# Editing a nanobody against a Microbacterium DUF3562 protein

The target is a DUF3562 domain-containing protein from Microbacterium, or possibly one domain of it: MTHDNSDDGDALEQVVVRLTGRFPDLAVDTVRTTVTEVYASFADAHVRDFLPVLVENEAKKQLKSLAR

The starting binder is a nanobody of 126 residues: QVQLVESGGGLVQAGGSLRLSCAASGNILSINYMGWYRQTPGSQRELVATIIYLDDGEAGNTNYVDSVKGRFTISGDNAKNTVYLQMSSLKPEDTAVYYCNLGARLRGSRRPSEYWGQGTQVTVSS

In silico complex, binder last:
């Protein structure tokens, strides 16, 4: 196992918290769903050491397109 | 849909230098990261260097495997979807096939995907 799932879970929750604050007009569930889906898209990628940064950056891009 | 074209590999004496280039083409909406991995026969592909692209294409963090720190430099030109690896002070242990690696979201897709080049051979003679 190349990743410890408990470490990923903690880091992803921090991403959700930060992005919820960044996008106060979006529902928390929308933010969480976006973060979770982006994480899933990277789960099989070789770039595992940077997952929280990549997830936050991509989720932020997608949430920006949703916010008005 | 995505093509990665590596160049710059070859044979070099120990202590020498090479510069690898990788250009990504296709229906790319945004790039999440680009990087280089290397592989020797019988081993798993291992990280060499990665550059992470921030929102709006701002320069992001770079990361290197310890064995190449101070000798290799990754850089990118996000406007050209291109990543470079400047390799200096090459050692025989750097001999490998080097693969370009791309994480990107394509136009019309909600999810990013990972893409790989065909690989370019780097051979460092003693």
């Amino acid at each position: 196992m190349t990743h410890d799932n408990s470490d990923d879970g903690d880091a992803l929750e921090q991403v959700v918290v930060r992005l919820t604050g960044r996008f106060p007009d979006l529902a928390v569930d929308t933010v969480r769903t976006t973060v979770t889906e982006v994480y899933a898209s990277f789960a099989d990628a070789h770039v595992r050491d940077f997952l929280p940064v990549l997830v936050e950056n991509e989720a932020k891009k997608q949430l920006k397109s949703l916010a008005r | 849909q995505v093509q990665l074209v590596e160049s710059g590999g070859g044979l070099v004496q120990a202590g020498g230098s090479l510069r690898l280039s990788c250009a990504a083409s296709g229906n790319i909406l945004s790039i999440n990261y680009m990087g280089w991995y290397r592989q020797t026969p019988g081993s798993q592909r291992e990280l060499v260097a990665t550059i992470i692209y921030l929102d709006d294409g701002e320069a992001g963090n770079t990361n290197y495997v310890d064995s190449v720190k101070g000798r290799f430099t990754i850089s990118g030109d996000n406007a050209k979807n291109t990543v470079y690896l400047q390799m200096s002070s090459l050692k025989p242990e750097d001999t490998a096939v080097y693969y370009c690696n791309l994480g990107a979201r394509l136009r019309g897709s909600r999810r990013p995907s990972e893409y790989w080049g065909q690989g370019t051979q780097v051979t460092v003679s003693s």

Numbering runs sequentially along each chain and follows no antibody scheme. Every structure and change in binding described here is a computed prediction, not a measurement.

## The site

The nanobody sits against a largely helical surface. Target residues F42, V47, F50, V53 and L54 form a hydrophobic patch, with the loop residue H46 beside it and a polar stretch made of N57, E58, K60, K61, Q62 and K64. The binder meets this surface with part of its framework and all three binding loops, CDR1, CDR2 and CDR3.

Each variant makes one edit to the baseline, the best design so far, and is compared with it. An edit is carried forward only if predicted binding improves.

## N32D

Binder N32, in CDR1, rests against target F42 and hydrogen-bonds to target E58. Changing it to aspartate is predicted to destabilize the complex.

The variant yields no reliable pose, so its contacts are unknown. Aspartate has nearly the shape of asparagine, but it probably suffers from replacing a hydrogen-bond donor with a negative charge beside E58.

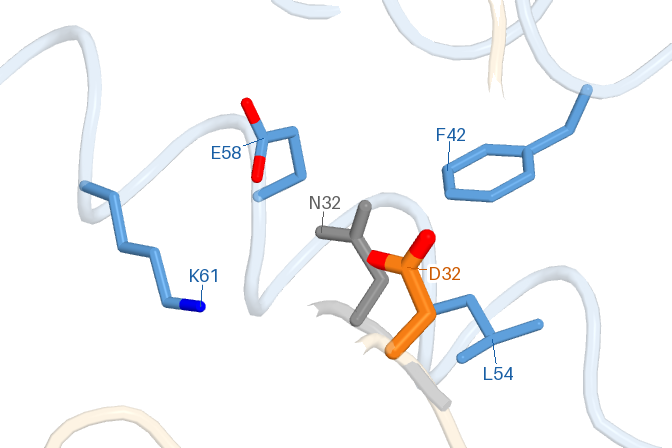
N32D with target F42, L54, E58 and K61, showing the old side chain in gray, the new one in orange and target residues in blue. In every panel, a dashed line is a polar contact in that particular model; the description keeps to bonds found in a majority of the models.

## L54N

The binder's own L54, in CDR2, only grazes target N57 and K61. The L54N variant should bind more tightly than the baseline, according to the model.

The asparagine makes only light contact with target N57, but its neighbor, binder D55, now lies against that residue. A polar side chain may suit these surroundings better than a leucine with little to bury against. L54N enters the baseline.

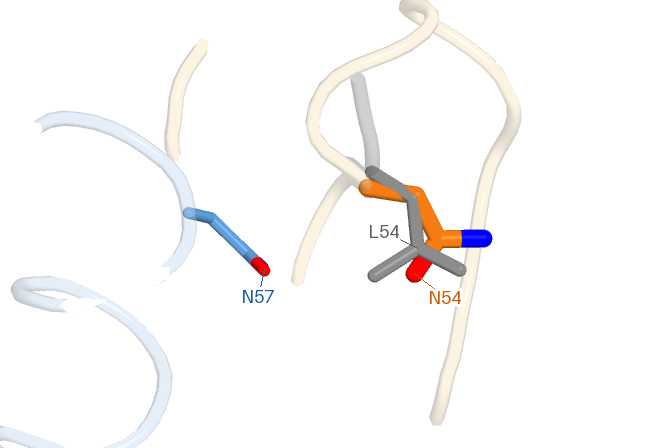
L54N with target N57.

## S30N

Binder S30, in CDR1, hydrogen-bonds to target K61. When introduced into this binder, S30N has no appreciable effect on predicted binding.

The asparagine leans on K61 and hydrogen-bonds to target E58 instead. This looks like an even exchange of polar partners, and the baseline keeps serine.

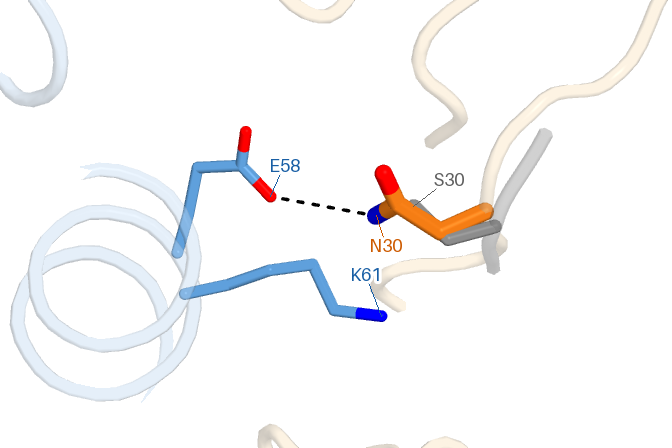
S30N with target E58 and K61.

## R110Y

Binder R110, in CDR3, is linked to target Q62 by a backbone hydrogen bond. With tyrosine tried here, modelled binding drops sharply.

No dependable pose emerges, so the contacts cannot explain the loss. A backbone bond does not in itself require arginine, which suggests that the side chain's charge or its influence on the loop also matters.

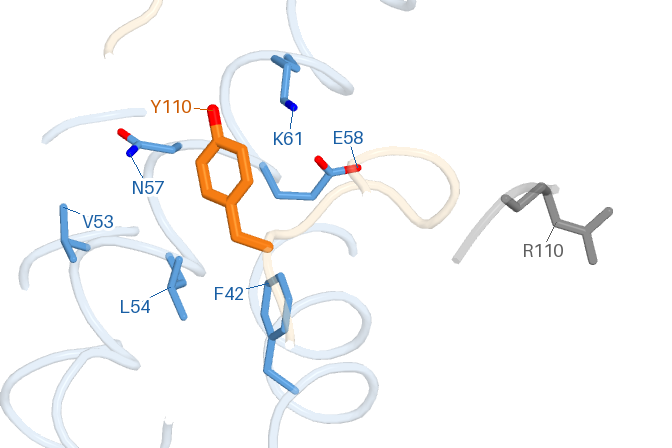
R110Y laid onto the earlier design's pose, with target F42, V53, L54, N57, E58 and K61.

## N32V

Valine replaces binder N32, the partner of target F42 and E58. The predicted outcome is a much less stable complex.

The valine touches target F42, L54 and E58 but cannot hydrogen-bond through its side chain. The hydrogen bonds from binder S30 to target K61 and from binder E114 to the target H46 side chain also disappear. A branched, nonpolar group probably fits poorly beside E58, and its extra packing does not compensate.

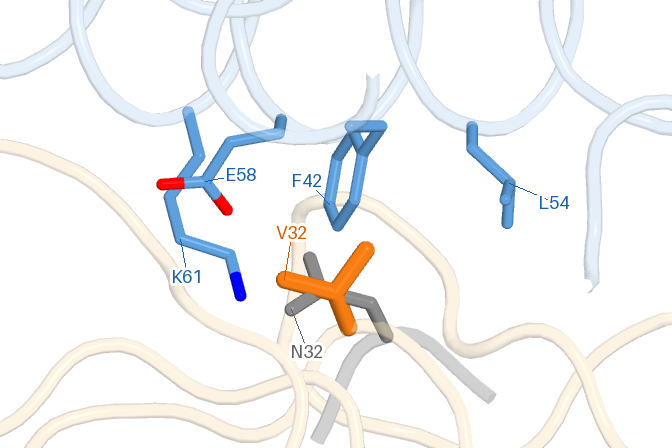
N32V with target F42, L54, E58 and K61.

## R105N

Binder R105, in CDR3, forms a salt bridge with target E58. The R105N variant is expected to bind about as well as the baseline.

Asparagine still reaches E58, now through a hydrogen bond. A neutral donor apparently serves here about as well as a positive charge. R105 stays.

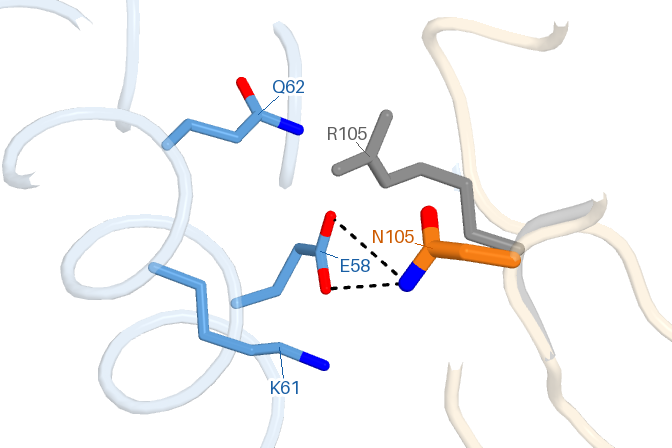
R105N with target E58, K61 and Q62.

## R111L

Binder R111, also in CDR3, merely brushes target S41. Introducing R111L improves predicted binding.

Leucine settles against target E37, V38 and S41, while binder P112 gives up its contact with S41. The likely gain is that a compact hydrophobic side chain covers a piece of helix that arginine leaves mostly unused. R111L joins L54N in the baseline.

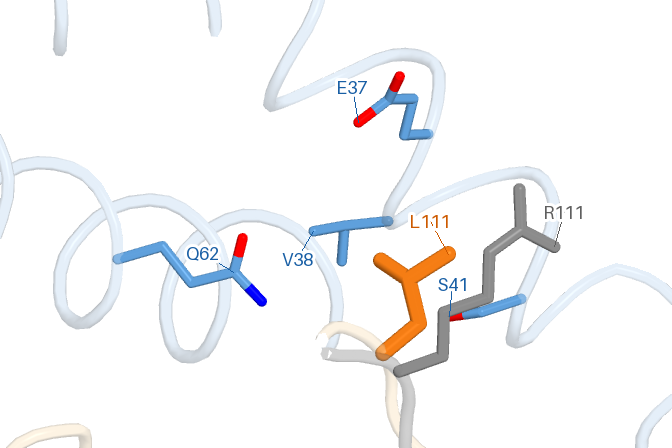
R111L with target E37, V38, S41 and Q62.

## Y53F

Binder Y53, in CDR2, shares a backbone hydrogen bond with target N57. With phenylalanine in its place, binding holds steady in the model.

The new residue hardly meets N57, and the framework contacts shuffle. Binder L47 and T50 leave target F50, binder N61 moves against it, and binder N63 hydrogen-bonds to target D49. These shifts may cancel out, and the edit is not kept.

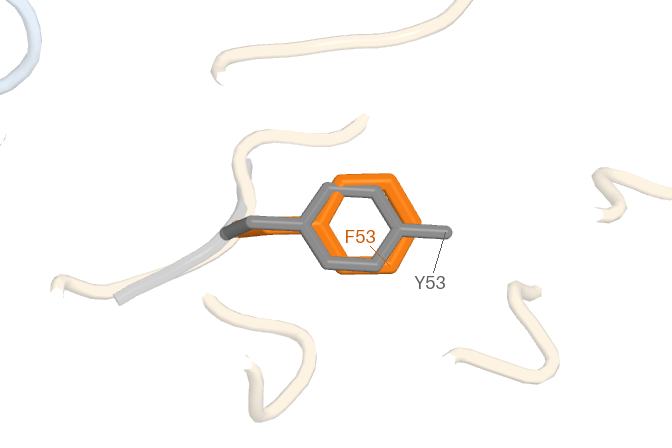
Y53F, with no target residue close enough to be drawn.

## P112K

Binder P112, in CDR3, sits against target F42 and E58. Replacing it with lysine is predicted to destabilize the complex severely.

Lysine forms no salt bridge with E58 and only skims target S41. Its neighbors suffer too: binder R110 loses its bond to target Q62 and a salt bridge that it makes with target E37 in the baseline, and binder L111 also leaves E37. Proline's rigid ring probably holds this stretch of the loop in position.

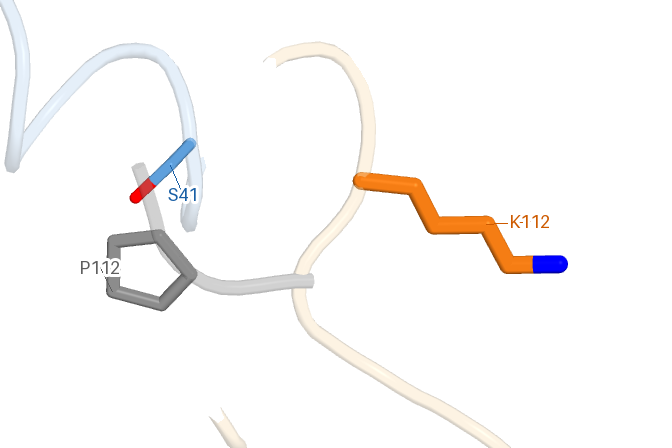
P112K with target S41, the old binder laid onto the new pose.

## N32S

Serine shortens binder N32, which contacts target F42 and hydrogen-bonds to target E58. This variant is expected to bind less tightly than the baseline.

The F42 contact survives, but the hydrogen bond does not. Serine can donate such a bond, so the likely difficulty is its shorter reach in this particular complex.

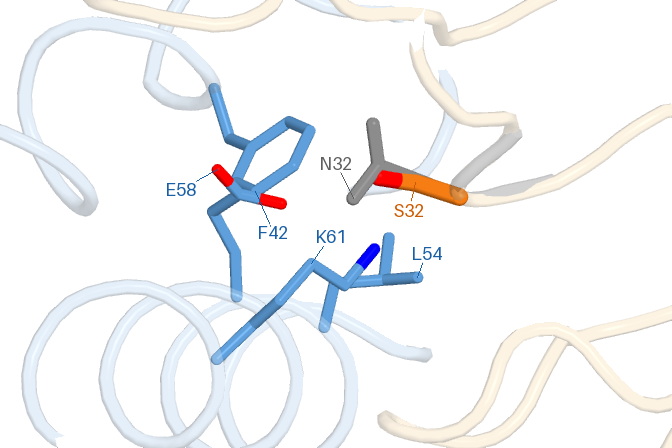
N32S with target F42, L54, E58 and K61.

## D55N

In the current baseline, binder D55 of CDR2 lies against target N57 and K60 and forms salt bridges with target K60 and K64. Introducing D55N impairs predicted binding.

Asparagine retains only glancing contact with target N57, K60, K61 and K64. Since the edit preserves size and removes charge, attraction to the lysines is probably what aspartate contributes.

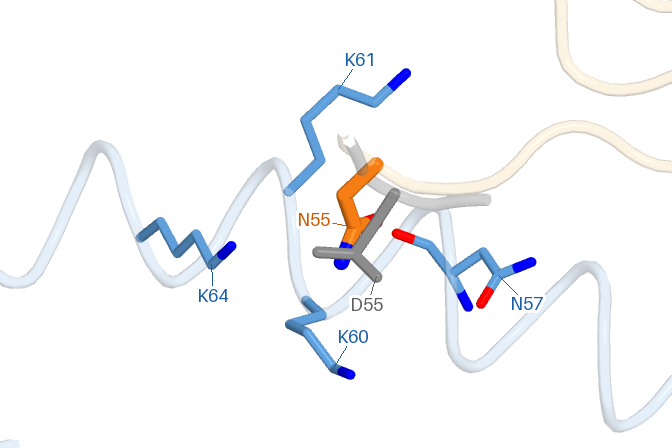
D55N with target N57, K60, K61 and K64.

## P112Y

Tyrosine takes the place of binder P112, which rests on target F42 and E58. Binding falls steeply, per the model.

The variant cannot be placed on the target with confidence. As with lysine, a larger side chain and the loss of proline's backbone constraint are plausible causes.

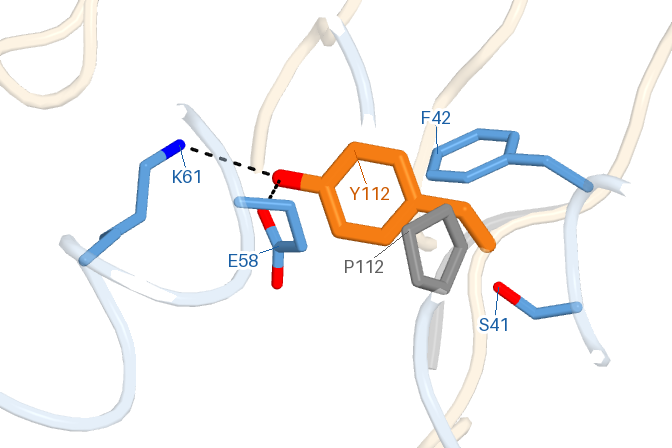
P112Y with target S41, F42, E58 and K61.

## D55Y

Binder D55, which touches target N57 and pairs with target K60 and K64, becomes tyrosine. The computed result is a less stable complex.

The ring spreads across target N57, K60, K61 and K64, and the residue hydrogen-bonds to K64, but the salt bridges are gone. Together with D55N, this suggests that broader contact does not replace a negative charge here.

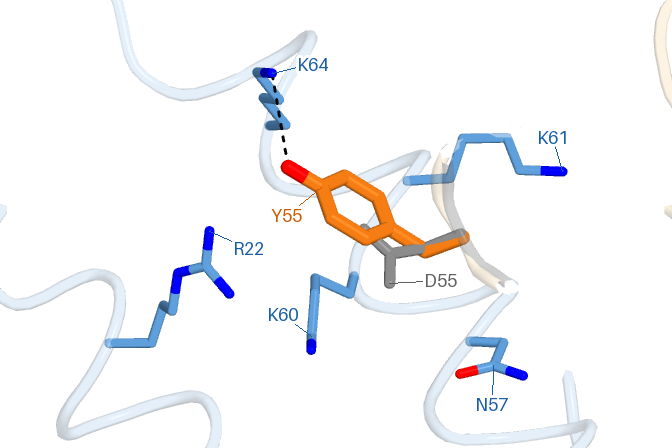
D55Y with target R22, N57, K60, K61 and K64.

## E114R

Binder E114, in CDR3, touches target A45 and hydrogen-bonds to both the backbone and the side chain of target H46. The E114R variant should roughly match the baseline in predicted binding.

Arginine lies against target F42 and D44 and forms a salt bridge with D44. Elsewhere, binder N63 leaves target F50 and binder L111 leaves target S41. The new partners seem to offset the lost ones despite the charge reversal, and the baseline is unchanged.

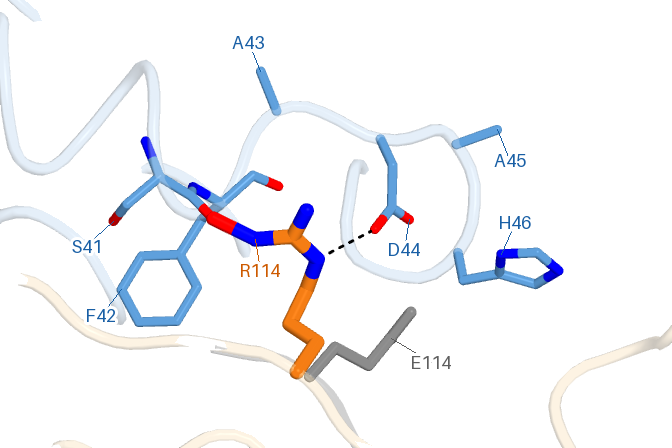
E114R with target S41, F42, A43, D44, A45 and H46.

## L111M

Binder L111 covers target E37, V38 and S41. When introduced here, methionine makes essentially no difference to predicted binding.

It covers the same residues, and binder Y37 picks up a contact with target V47. The patch appears to accept either medium-sized hydrophobic side chain. Leucine remains.

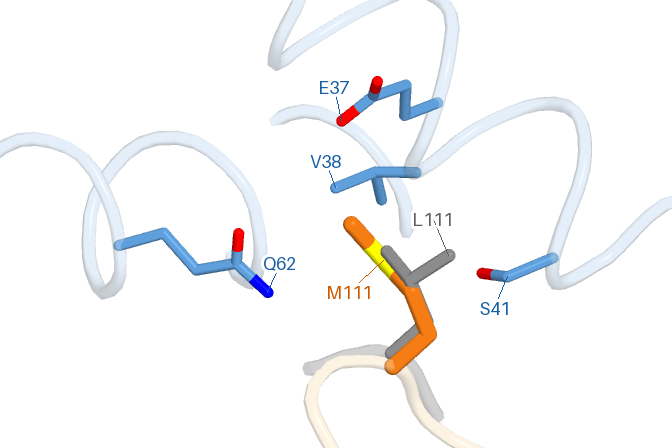
L111M with target E37, V38, S41 and Q62.

## E114W

Tryptophan replaces binder E114, with its contact to target A45 and hydrogen bonds to target H46. Binding rises, according to the model.

The indole lies against target F42, H46, V47 and L54, and W114 hydrogen-bonds to the F42 backbone. Among the nearby adjustments, binder N101 gains a hydrogen bond to H46, binder Y33 trades target F42 for F50, and binder P112 regains target S41. Covering the hydrophobic patch while H46 keeps a polar partner probably explains the gain. E114W joins L54N and R111L in the baseline.

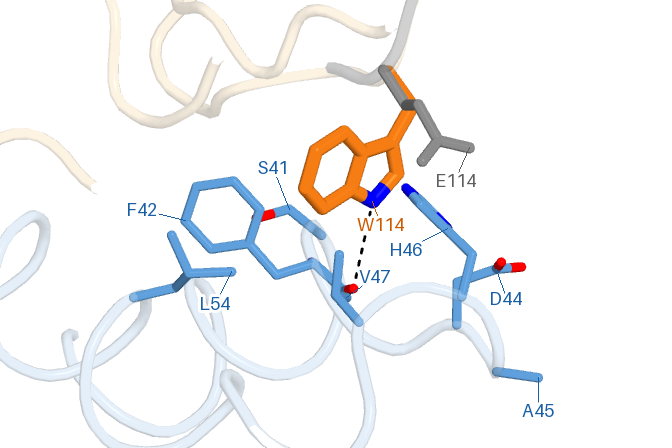
E114W with target S41, F42, D44, A45, H46, V47 and L54.

## N32L

Binder N32 still touches target F42 and hydrogen-bonds to target E58. Changing it to leucine is predicted to destabilize the complex greatly.

Leucine touches both residues without the hydrogen bond. The newly gained contacts of binder Y33, N101 and P112 also vanish. As with valine, a nonpolar side chain against the E58 carboxylate is the likely problem.

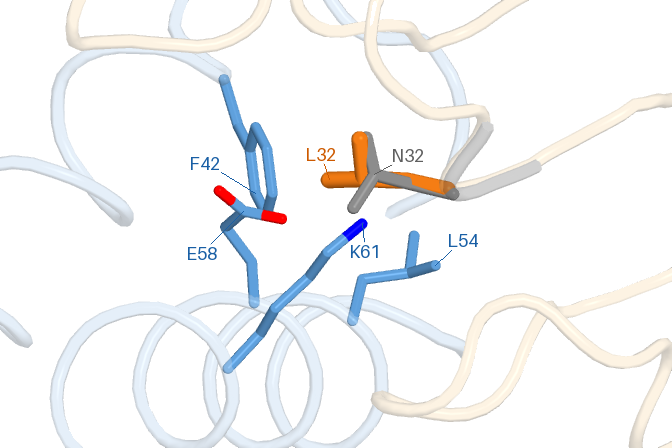
N32L with target F42, L54, E58 and K61.

## N32S alongside W114

Serine again replaces binder N32 beside target F42 and E58, now in a baseline that carries W114. This variant is expected to bind about as well as that baseline.

Here serine keeps both the F42 contact and the E58 hydrogen bond. The two serine variants differ only at position 114, so tryptophan may shift the interface enough to bring E58 within reach. An edit's effect can thus depend on its background. N32 is retained.

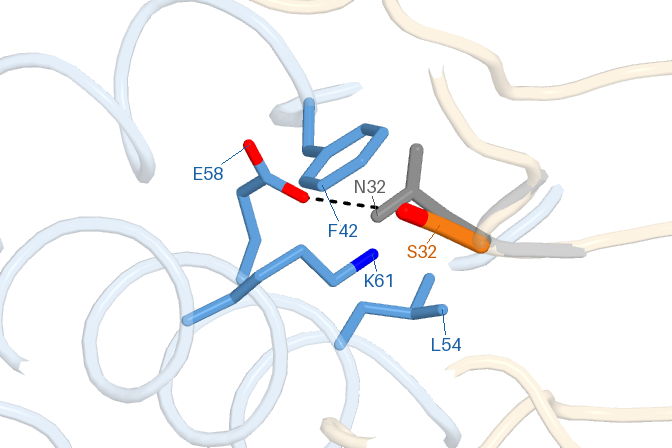
N32S in the W114 background, with target F42, L54, E58 and K61.

## Y33Q

Binder Y33, in CDR1, lies across target V47, F50 and L54. Introducing Y33Q weakens predicted binding.

Glutamine holds on to L54 alone, and binder Y37 and N101 lose their hydrogen bonds to target H46. Contacts gained elsewhere, such as binder Y37 with target V47, do not make up for this. The aromatic ring probably both covers the hydrophobic patch and steadies its neighbors, and Y33 stays.

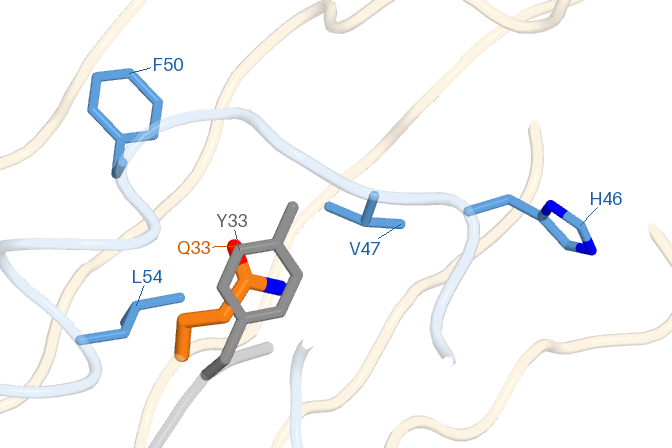
Y33Q with target H46, V47, F50 and L54.

## L54N, R111L and E114W together

The best design carries these three edits. It is predicted to bind far better than the starting nanobody, and its interface is modelled with confidence.

Its sequence is: QVQLVESGGGLVQAGGSLRLSCAASGNILSINYMGWYRQTPGSQRELVATIIYNDDGEAGNTNYVDSVKGRFTISGDNAKNTVYLQMSSLKPEDTAVYYCNLGARLRGSRLPSWYWGQGTQVTVSS

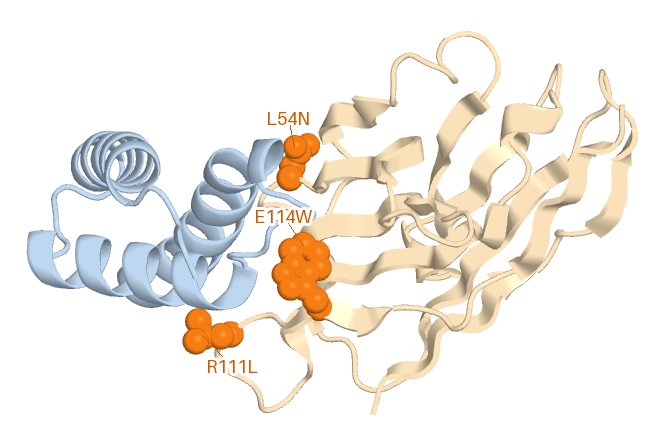
The whole final complex, with the target in pale blue, the binder in pale orange and the side chains changed by L54N, R111L and E114W as orange spheres.

## What this target wants from a binder

The predictions favor aromatic cover over the target's hydrophobic center. Binder Y33 and W114 supply it across target F42, V47, F50 and L54. Binder L47, T50, I52 and N63 surround target F50, and binder Y37, N101 and W116 hold target H46, although no edit tests those positions directly.

In CDR3, the predictions favor leucine or methionine at binder position 111, against target E37 and V38, flanked by arginine at 110 and proline at 112. Along the polar stretch, they favor a small hydrogen-bond donor at binder position 32 for target E58, with asparagine more dependable than serine. They also favor a negative charge at binder position 55, near target K60 and K64, and asparagine over leucine at binder position 54. Binder positions 30, 53 and 105 each tolerate the one alternative tried.

The changes to avoid, on these predictions, are a nonpolar or acidic residue at binder position 32, glutamine at 33, loss of the charge at 55, tyrosine at 110 and a large replacement for the proline at 112.